User: The target is a WXG100 family type VII secretion target from Thermomonospora echinospora: MLELHGKVLMDAATDLLGRKGELSRELSLAVSALNGLGAFWGGDEAGQAFYTGQGGGGGYQTRSQAIVTEIEAIIDGYEKTALGLQQMSRNTDQANWNVVISLPKVSK

The starting binder is a nanobody, numbered sequentially along its chain: QVQLVESGGGLVQVGGSLRLSCVVSGSTFSIYTMGWYRQAPGKRREMVADISALGNTNYAGSVKGRFTISRDNAKKTSYLQMNNVKPEDTGVYYCRLQRAASYWGQGTQVTVSS

The two are predicted to dock like this:
């Protein structure tokens, strides 16, 4: 029972790390594409209003950064969860060993 | 494992210029905010500048117009160009990779002499 749970935890951790890698790659490509556009909103008054928003908030600058930050949190969350599952798997292995070594030996 | 290594610190004359570099390894770089902080003896570490993944910059008021933060994603490197330095700029400069957990370099000393 405990040995099966340890393998399942490790397999789940591996899958989460794969998802982290995929999302990180996709976000990197999107950031690169956006940076490649430069100041696409232009330098006139309308472009500035789009970029900074009216009153200096709620425009593209703030909203696009918030989206990137949210996705960063998801990527980092996958990593943290995977590391936690790996540790849980190792703790399960240690508990199984502790039970084995604590049992009386029947050698005769 | 994530590593940040600062370089480019040293002695610089008042009014002079110095460029600090921070190379990041062991992590993706282009999607995270990079920052520079400094700490003078007996004082708290304070923010100097940061730059987001999309290129948005923020500066401490004491360095605006004199310092410029930049990044090179292909080299996983952040730069702090320090111009017109003043004695109060003396301190240990640290770079920061802002993830859910922040990662810091070991620091590089900048000393401004008259």
């Amino acid at each position: 029972m405990l040995e099966l749970h340890g393998k399942v935890l490790m397999d789940a951790a591996t899958d989460l790390l794969g998802r982290k890698g995929e999302l990180s790659r996709e976000l990197s490509l999107a950031v690169s594409a956006l940076n490649g556009l430069g100041a696409f909103w232009g330098g006139d008054e309308a472009g500035q209003a789009f970029y900074t928003g009216q009153g200096g908030g709620g425009g593209y600058q703030t909203r696009s950064q918030a989206i990137v930050t949210e996705i960063e949190a998801i990527i980092d969350g996958y990593e943290k969860t995977a590391l936690g599952l790996q540790q849980m798997s190792r703790n399960t292995d240690q508990a199984n060993w502790n039970v084995v070594i604590s049992l009386p030996k029947v050698s005769k | 494992q994530v590593q940040l290594v600062e370089s480019g610190g040293g002695l610089v004359q008042v009014g002079g210029s110095l460029r600090l570099s921070c190379v990041v390894s062991g992590s993706t770089f282009s999607i995270y905010t990079m920052g520079w902080y400094r700490q003078a003896p007996g004082k708290r570490r304070e923010m100097v500048a940061d730059i987001s993944a999309l290129g948005n910059t923020n500066y401490a008021g004491s360095v605006k117009g004199r310092f410029t933060i930049s990044r090179d994603n292909a080299k996983k490197t952040s730069y702090l160009q320090m111009n017109n330095v003043k004695p109060e700029d003396t301190g240990v400069y640290y770079c920061r990779l802002q993830r859910a957990a922040s990662y810091w370099g070991q620091g590089t000393q900048v000393t401004v002499s008259s």

Expert: Every structure and binding effect here is a computer prediction, not a measurement.

User: True or false: in the first round, the replacements S52->L and R99->H weaken predicted binding.

Expert: True, it weakens, and the starting design remains the baseline. In CDR2, L52 still rests against the target's Q65 but loses serine's hydrogen bond to it. In CDR3, R99 forms salt bridges with the target's D76 and E79, which the shorter, mostly neutral histidine only grazes. The binder's Y32 and N56 also lose hydrogen bonds, to D76 and Y51 respectively.

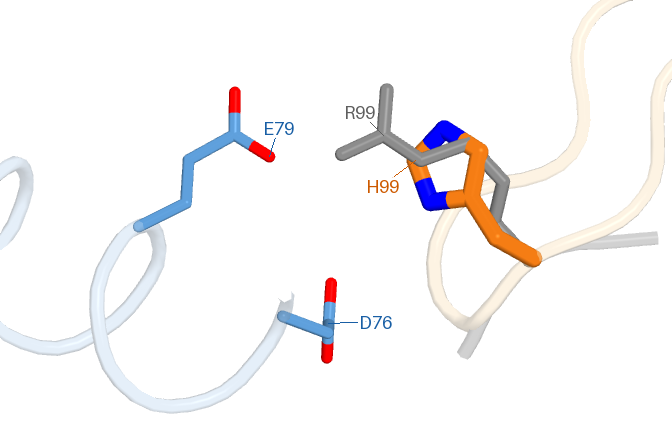
R99->H beside the target's D76 and E79, with the old side chain gray, the new one orange and target residues blue. These views use one predicted model apiece and draw its polar contacts as dashes; the description keeps to bonds found in a majority of the models.

User: Where does a variant with S52->A and R99->L land relative to the baseline?

Expert: Below it, as predicted. Alanine cannot hydrogen-bond to the target's Q65, and leucine lies against D76 without pairing with its charge. The binder's Y32 again loses its bond to D76. New contacts elsewhere apparently do not make up for these polar losses.

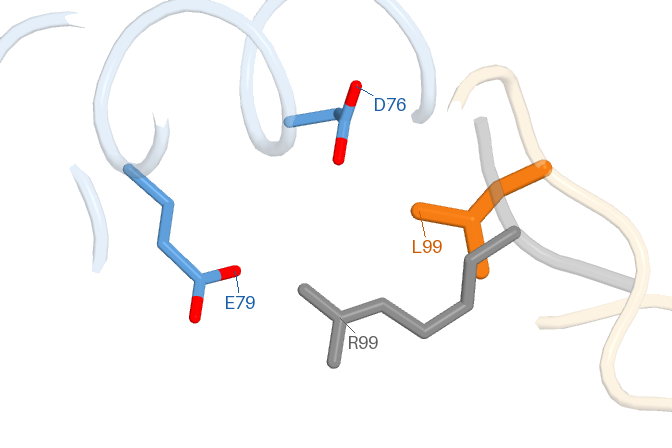
R99->L near the target's D76 and E79.

User: Which direction does binding move with Y32->L and A100->P?

Expert: Sharply downward in the prediction, with no reliable bound arrangement. In the baseline, CDR1's Y32 leans on the target's E72 and hydrogen-bonds to D76, while CDR3's A100 bonds to D76 through its backbone. Leucine lacks the hydroxyl and proline lacks a backbone NH, so the hold on D76 may fail from either side.

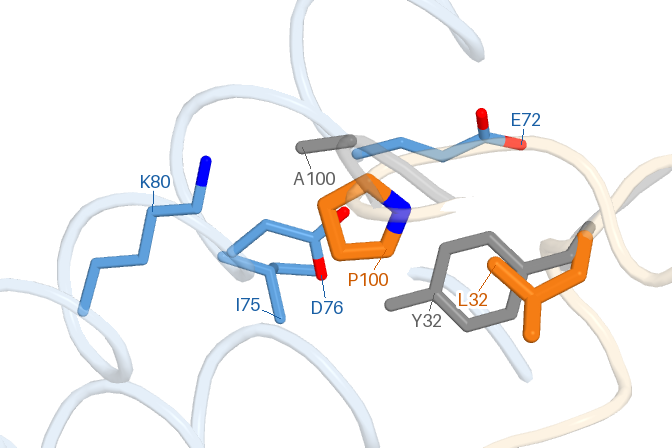
A100->P and Y32->L laid onto the earlier pose, with the target's E72, I75, D76 and K80.

User: Rate Y32->R with S52->Q as positive, negative or null for affinity.

Expert: Positive, the predictions suggest, and this becomes the baseline. R32 trades tyrosine's contacts for a salt bridge with the target's D76, a natural fit for an acidic stretch of helix. Q52 touches the target's Q65 without serine's hydrogen bond, but the binder's L54 backbone now bonds there. Neither replacement can be credited alone.

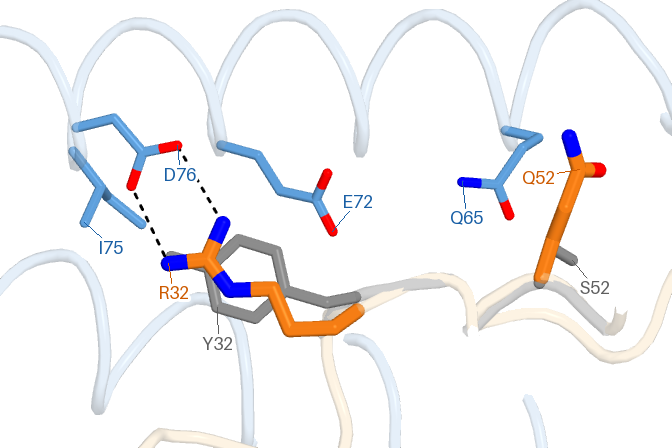
Y32->R and S52->Q with the target's Q65, E72, I75 and D76.

User: Are Q52->S and N56->K likely to make the binder stickier?

Expert: No, it is predicted to be less sticky. S52 regains its hydrogen bond to the target's Q65, but the L54 backbone loses its own. In CDR2, N56 hydrogen-bonds to the target's Y51 and to Q61's side chain and backbone, whereas lysine merely lies against Q61. A compact amide seems better matched there.

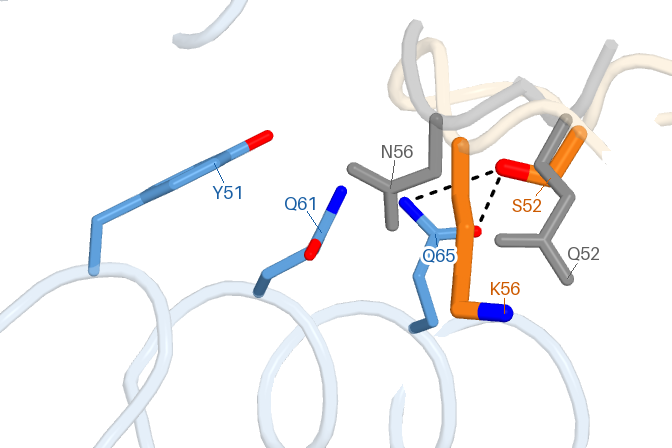
N56->K and Q52->S with the target's Y51, Q61 and Q65.

User: True or false: S30->T with L54->F makes a weaker binder.

Expert: True, the modelled binding is weaker. In CDR1, threonine exchanges serine's hydrogen bond to the target's S28 for simple contact with S28 and V31. F54 occupies leucine's largely nonpolar patch, the target's V31, L34, S64 and V68, but loses the backbone bond to Q65. Those lost bonds may outweigh a new salt bridge from the binder's R32 to E72.

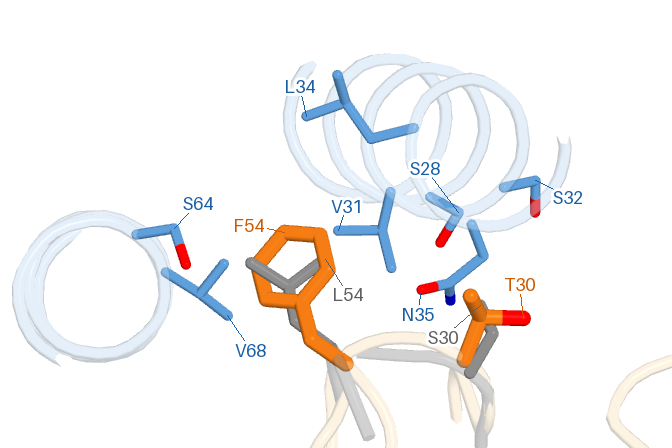
L54->F and S30->T with the target's S28, V31, S32, L34, N35, S64 and V68.

User: Where do R32->M and N56->D leave the design?

Expert: Below the baseline in predicted binding. Methionine touches the target's E72 but gives up the salt bridge to D76. Aspartate keeps a hydrogen bond to the target's Q61 while losing those to Y51 and the Q61 backbone. Unlike asparagine, it has no side-chain NH to offer a backbone carbonyl.

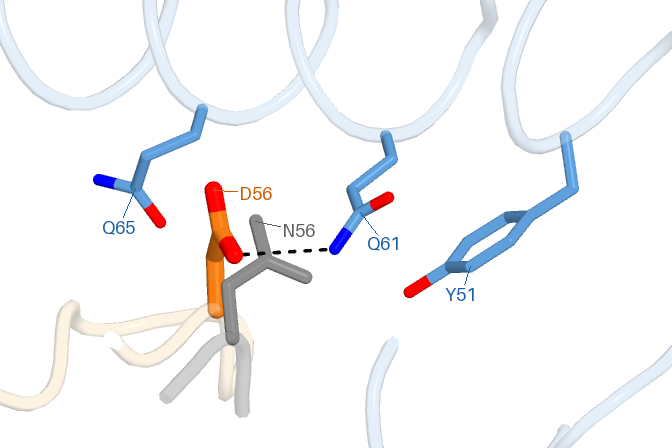
N56->D near the target's Y51, Q61 and Q65.

User: Which way does binding go with L54->P and R99->K?

Expert: Far downward, by prediction, and the binder cannot be placed with confidence. Lysine keeps the positive charge that R99 presents to the target's D76 and E79. Proline looks more disruptive, since it removes leucine's reach into the nonpolar patch and constrains the backbone that bonds to Q65, though that is only an inference.

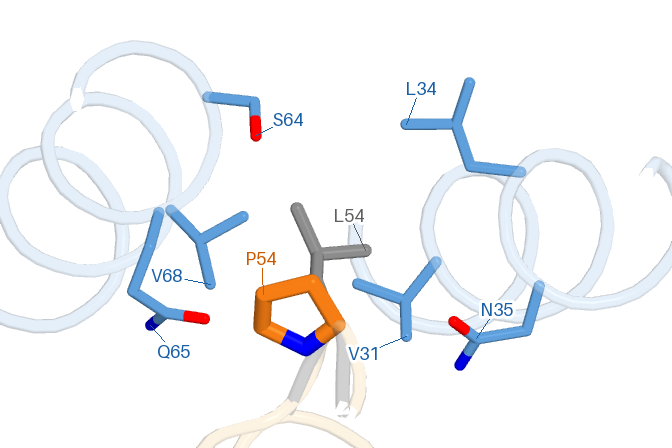
L54->P laid onto the earlier pose, with the target's V31, L34, N35, S64, Q65 and V68.

User: Are I31->S and N56->Y positive, negative or null for affinity?

Expert: Strongly negative in the prediction, with no trustworthy docked structure. CDR1's I31 nestles against the target's L27, S28 and E72, a surface that little serine probably cannot cover. Tyrosine may also be too bulky to reproduce N56's bonds to the target's Y51 and Q61.

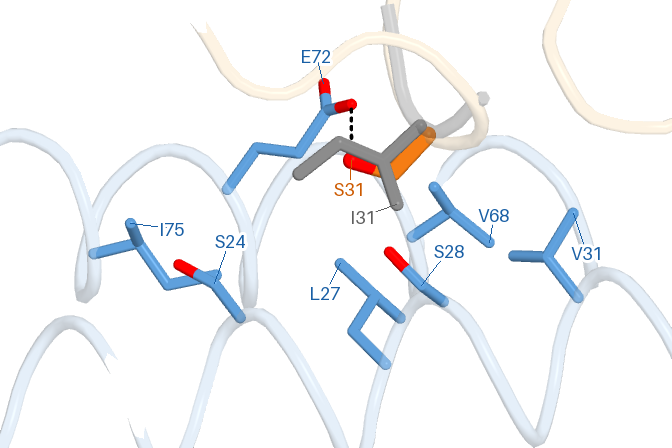
I31->S with the target's S24, L27, S28, V31, V68, E72 and I75.

User: Should S30->N and A100->Y make the binder stickier?

Expert: Yes, it is expected to be stickier, and the baseline takes on both. Where serine bonds only to the target's S28, N30 also hydrogen-bonds to that residue's backbone and to the target's S32. Y100 preserves the backbone bond to D76 and extends the packing to E79. Either or both could account for the gain.

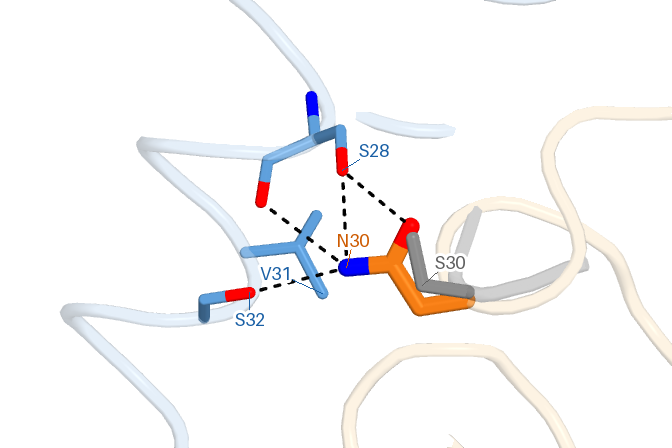
S30->N with the target's S28, V31 and S32.

User: True or false: N56->S with Y100->R weakens binding.

Expert: True, according to the prediction. The shorter serine still bonds to the target's Q61 but no longer to its backbone or Y51. R100 loses tyrosine's packing on D76 and E79, along with the backbone bond, and sits near the target's K80, where like charges probably repel.

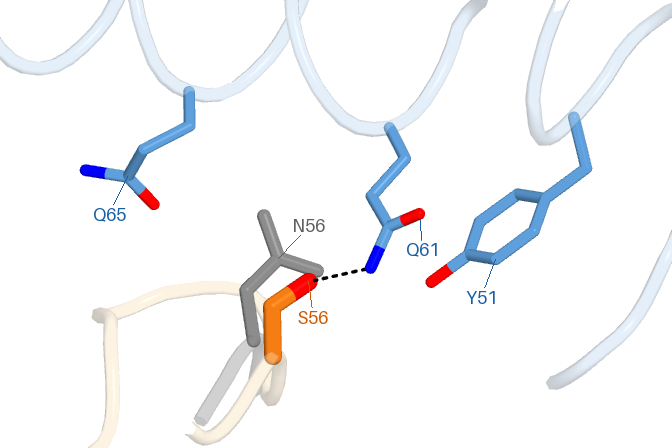
N56->S near the target's Y51, Q61 and Q65.

User: Where does the variant with R32->P and L54->D land?

Expert: Far below the baseline in the prediction, with its placement uncertain. Proline cannot supply the salt bridges that R32 now makes with the target's E72 and D76. Aspartate would bring a charge to the greasy surface around the target's V31, L34 and V68, where shedding water should be costly.

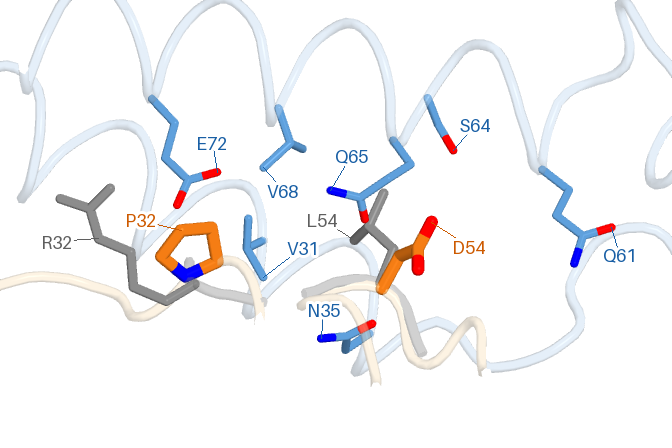
L54->D and R32->P laid onto the earlier pose, with the target's V31, N35, Q61, S64, Q65, V68 and E72.

User: In which direction do A53->V and Y100->K move binding?

Expert: Steeply downward, as computed, and no convincing complex emerges. CDR2's A53 sits close enough for its backbone to bond to the target's N35 and Q65, so branched valine may crowd it. Lysine also removes the ring that covers the target's D76 and E79.

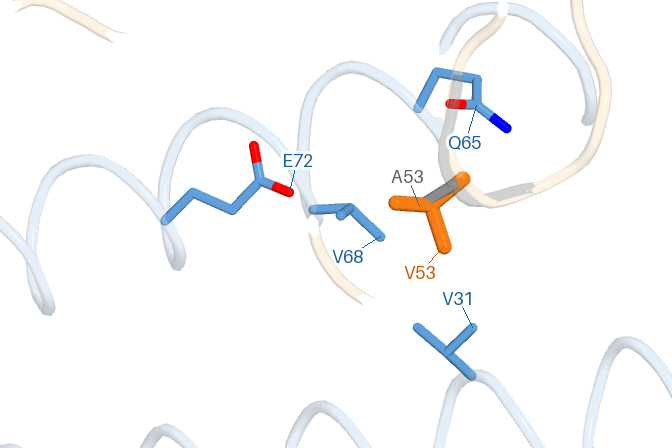
A53->V with the target's V31, Q65, V68 and E72.

User: How would you rate L54->I with R99->S for affinity?

Expert: Very negative, going by the prediction. Isoleucine keeps the target's S64 and V68 but loses V31, L34 and the backbone bond to Q65, suggesting that shape matters as well as greasiness. S99 gives up the salt bridge to E79 and just brushes D76. The binder's N30 and N56 also lose hydrogen bonds, to the target's S32 and Q61 respectively.

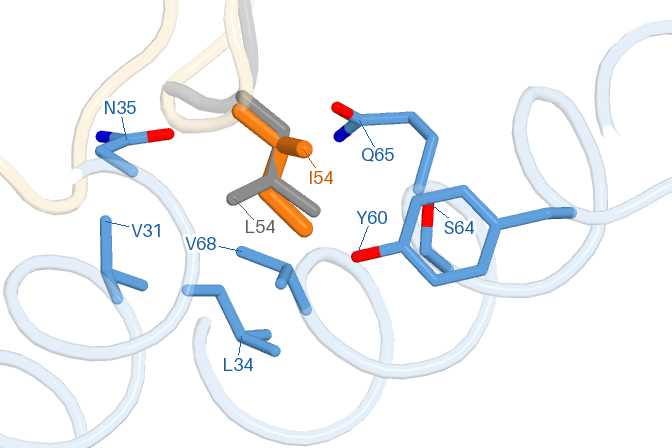
L54->I with the target's V31, L34, N35, Y60, S64, Q65 and V68.

User: Are I31->V and R99->L likely to add stickiness?

Expert: No, the binder is predicted to be much less sticky. Valine retains the target's L27 and S28 and also touches its V31. Leucine loses the salt bridge to E79 and hardly meets D76. These contacts do not readily explain so large a drop.

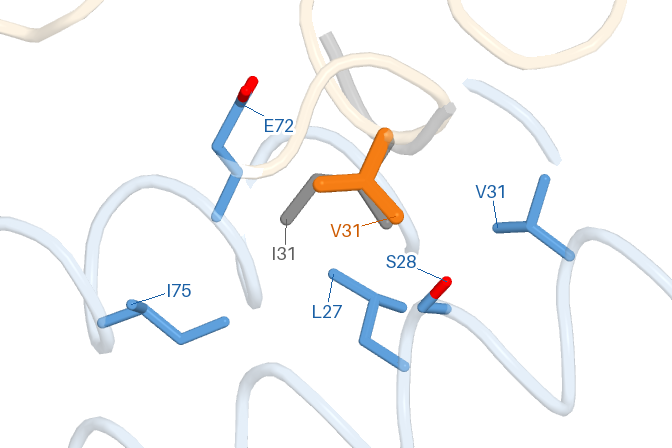
I31->V with the target's L27, S28, V31, E72 and I75.

User: True or false: N56->T and Y100->K make a weaker binder.

Expert: True, it is predicted to be far weaker. Threonine scarcely reaches the target's Q61 and keeps none of asparagine's hydrogen bonds. K100, like arginine earlier, loses the hold on D76 and E79 and brings positive charge near the target's K80.

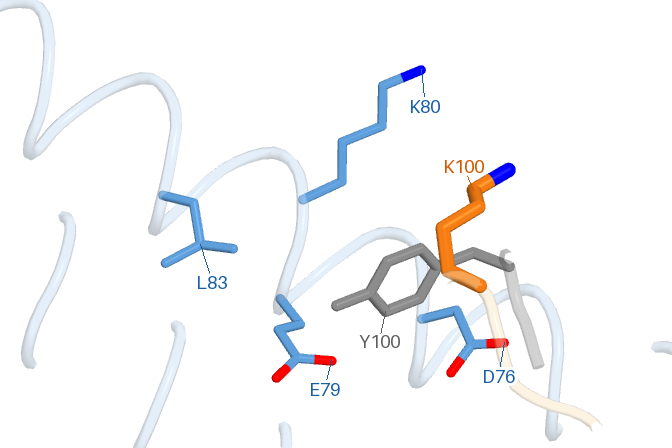
Y100->K with the target's D76, E79, K80 and L83.

User: Where do I31->Y and R99->S land relative to the baseline?

Expert: Above it in predicted binding, so both are kept. Y31 retains isoleucine's contacts with the target's L27 and S28, spreads onto S24, E72 and I75, and hydrogen-bonds to S24. S99 loses the salt bridge to E79 and only skims E72 and D76, but it also removes a positive charge near the target's K20. Since R99->S fares poorly alongside L54->I, tyrosine is the likelier source of the gain, and arginine at 99 appears dispensable here.

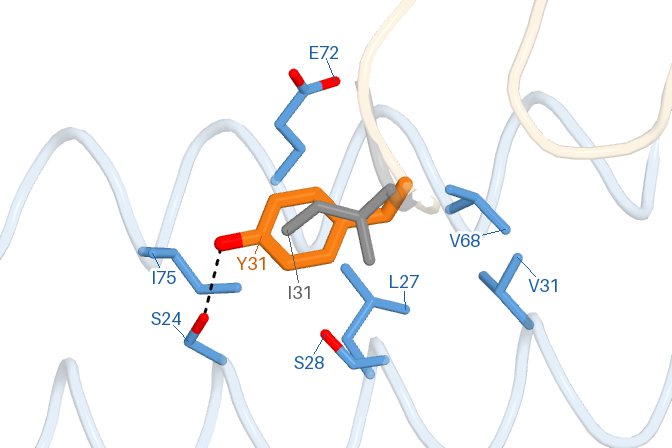
I31->Y with the target's S24, L27, S28, V31, V68, E72 and I75.

User: Which design comes out best overall?

Expert: That last one, carrying S30->N, I31->Y, Y32->R, S52->Q, R99->S and A100->Y. Its interface is modelled with confidence, and it is predicted to bind far better than the start: QVQLVESGGGLVQVGGSLRLSCVVSGSTFNYRTMGWYRQAPGKRREMVADIQALGNTNYAGSVKGRFTISRDNAKKTSYLQMNNVKPEDTGVYYCRLQSYASYWGQGTQVTVSS

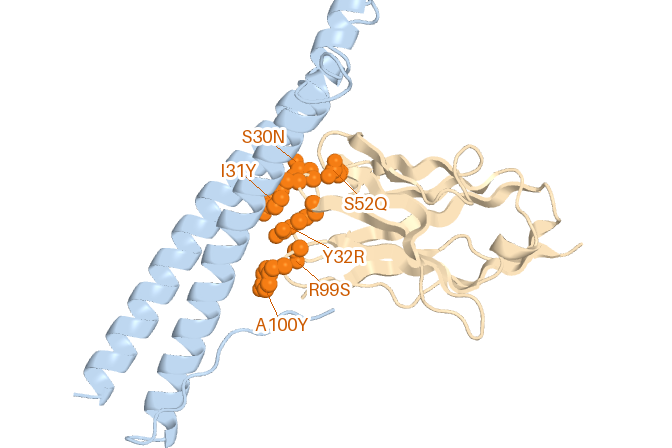
The final complex, with the target pale blue, the binder pale orange and side chains that differ from the start as orange spheres.

User: What does this target want from a binder?

Expert: The predictions favor a mix of packing and polar contacts along its helices, though paired replacements leave individual contributions uncertain. In CDR1, they favor an amide at 30 for the target's S28 and S32, a large aromatic with a hydroxyl at 31 to span S24, L27 and I75, and arginine at 32 for the acidic E72 and D76.

In CDR2, they favor glutamine at 52 against the target's Q65, small alanine at 53, leucine at 54 for the patch around V31, L34 and V68, and asparagine at 56 for Q61. In CDR3, they favor tyrosine at 100, lying over the target's D76 and E79 with its backbone bonded to D76, while 99 can be small when 31 is tyrosine.

They weigh against proline at binder positions 32, 54 or 100, smaller side chains at 31, a branched one at 53, charge or altered shape at 54, replacing asparagine at 56, and positive charge at 100 beside the target's K80.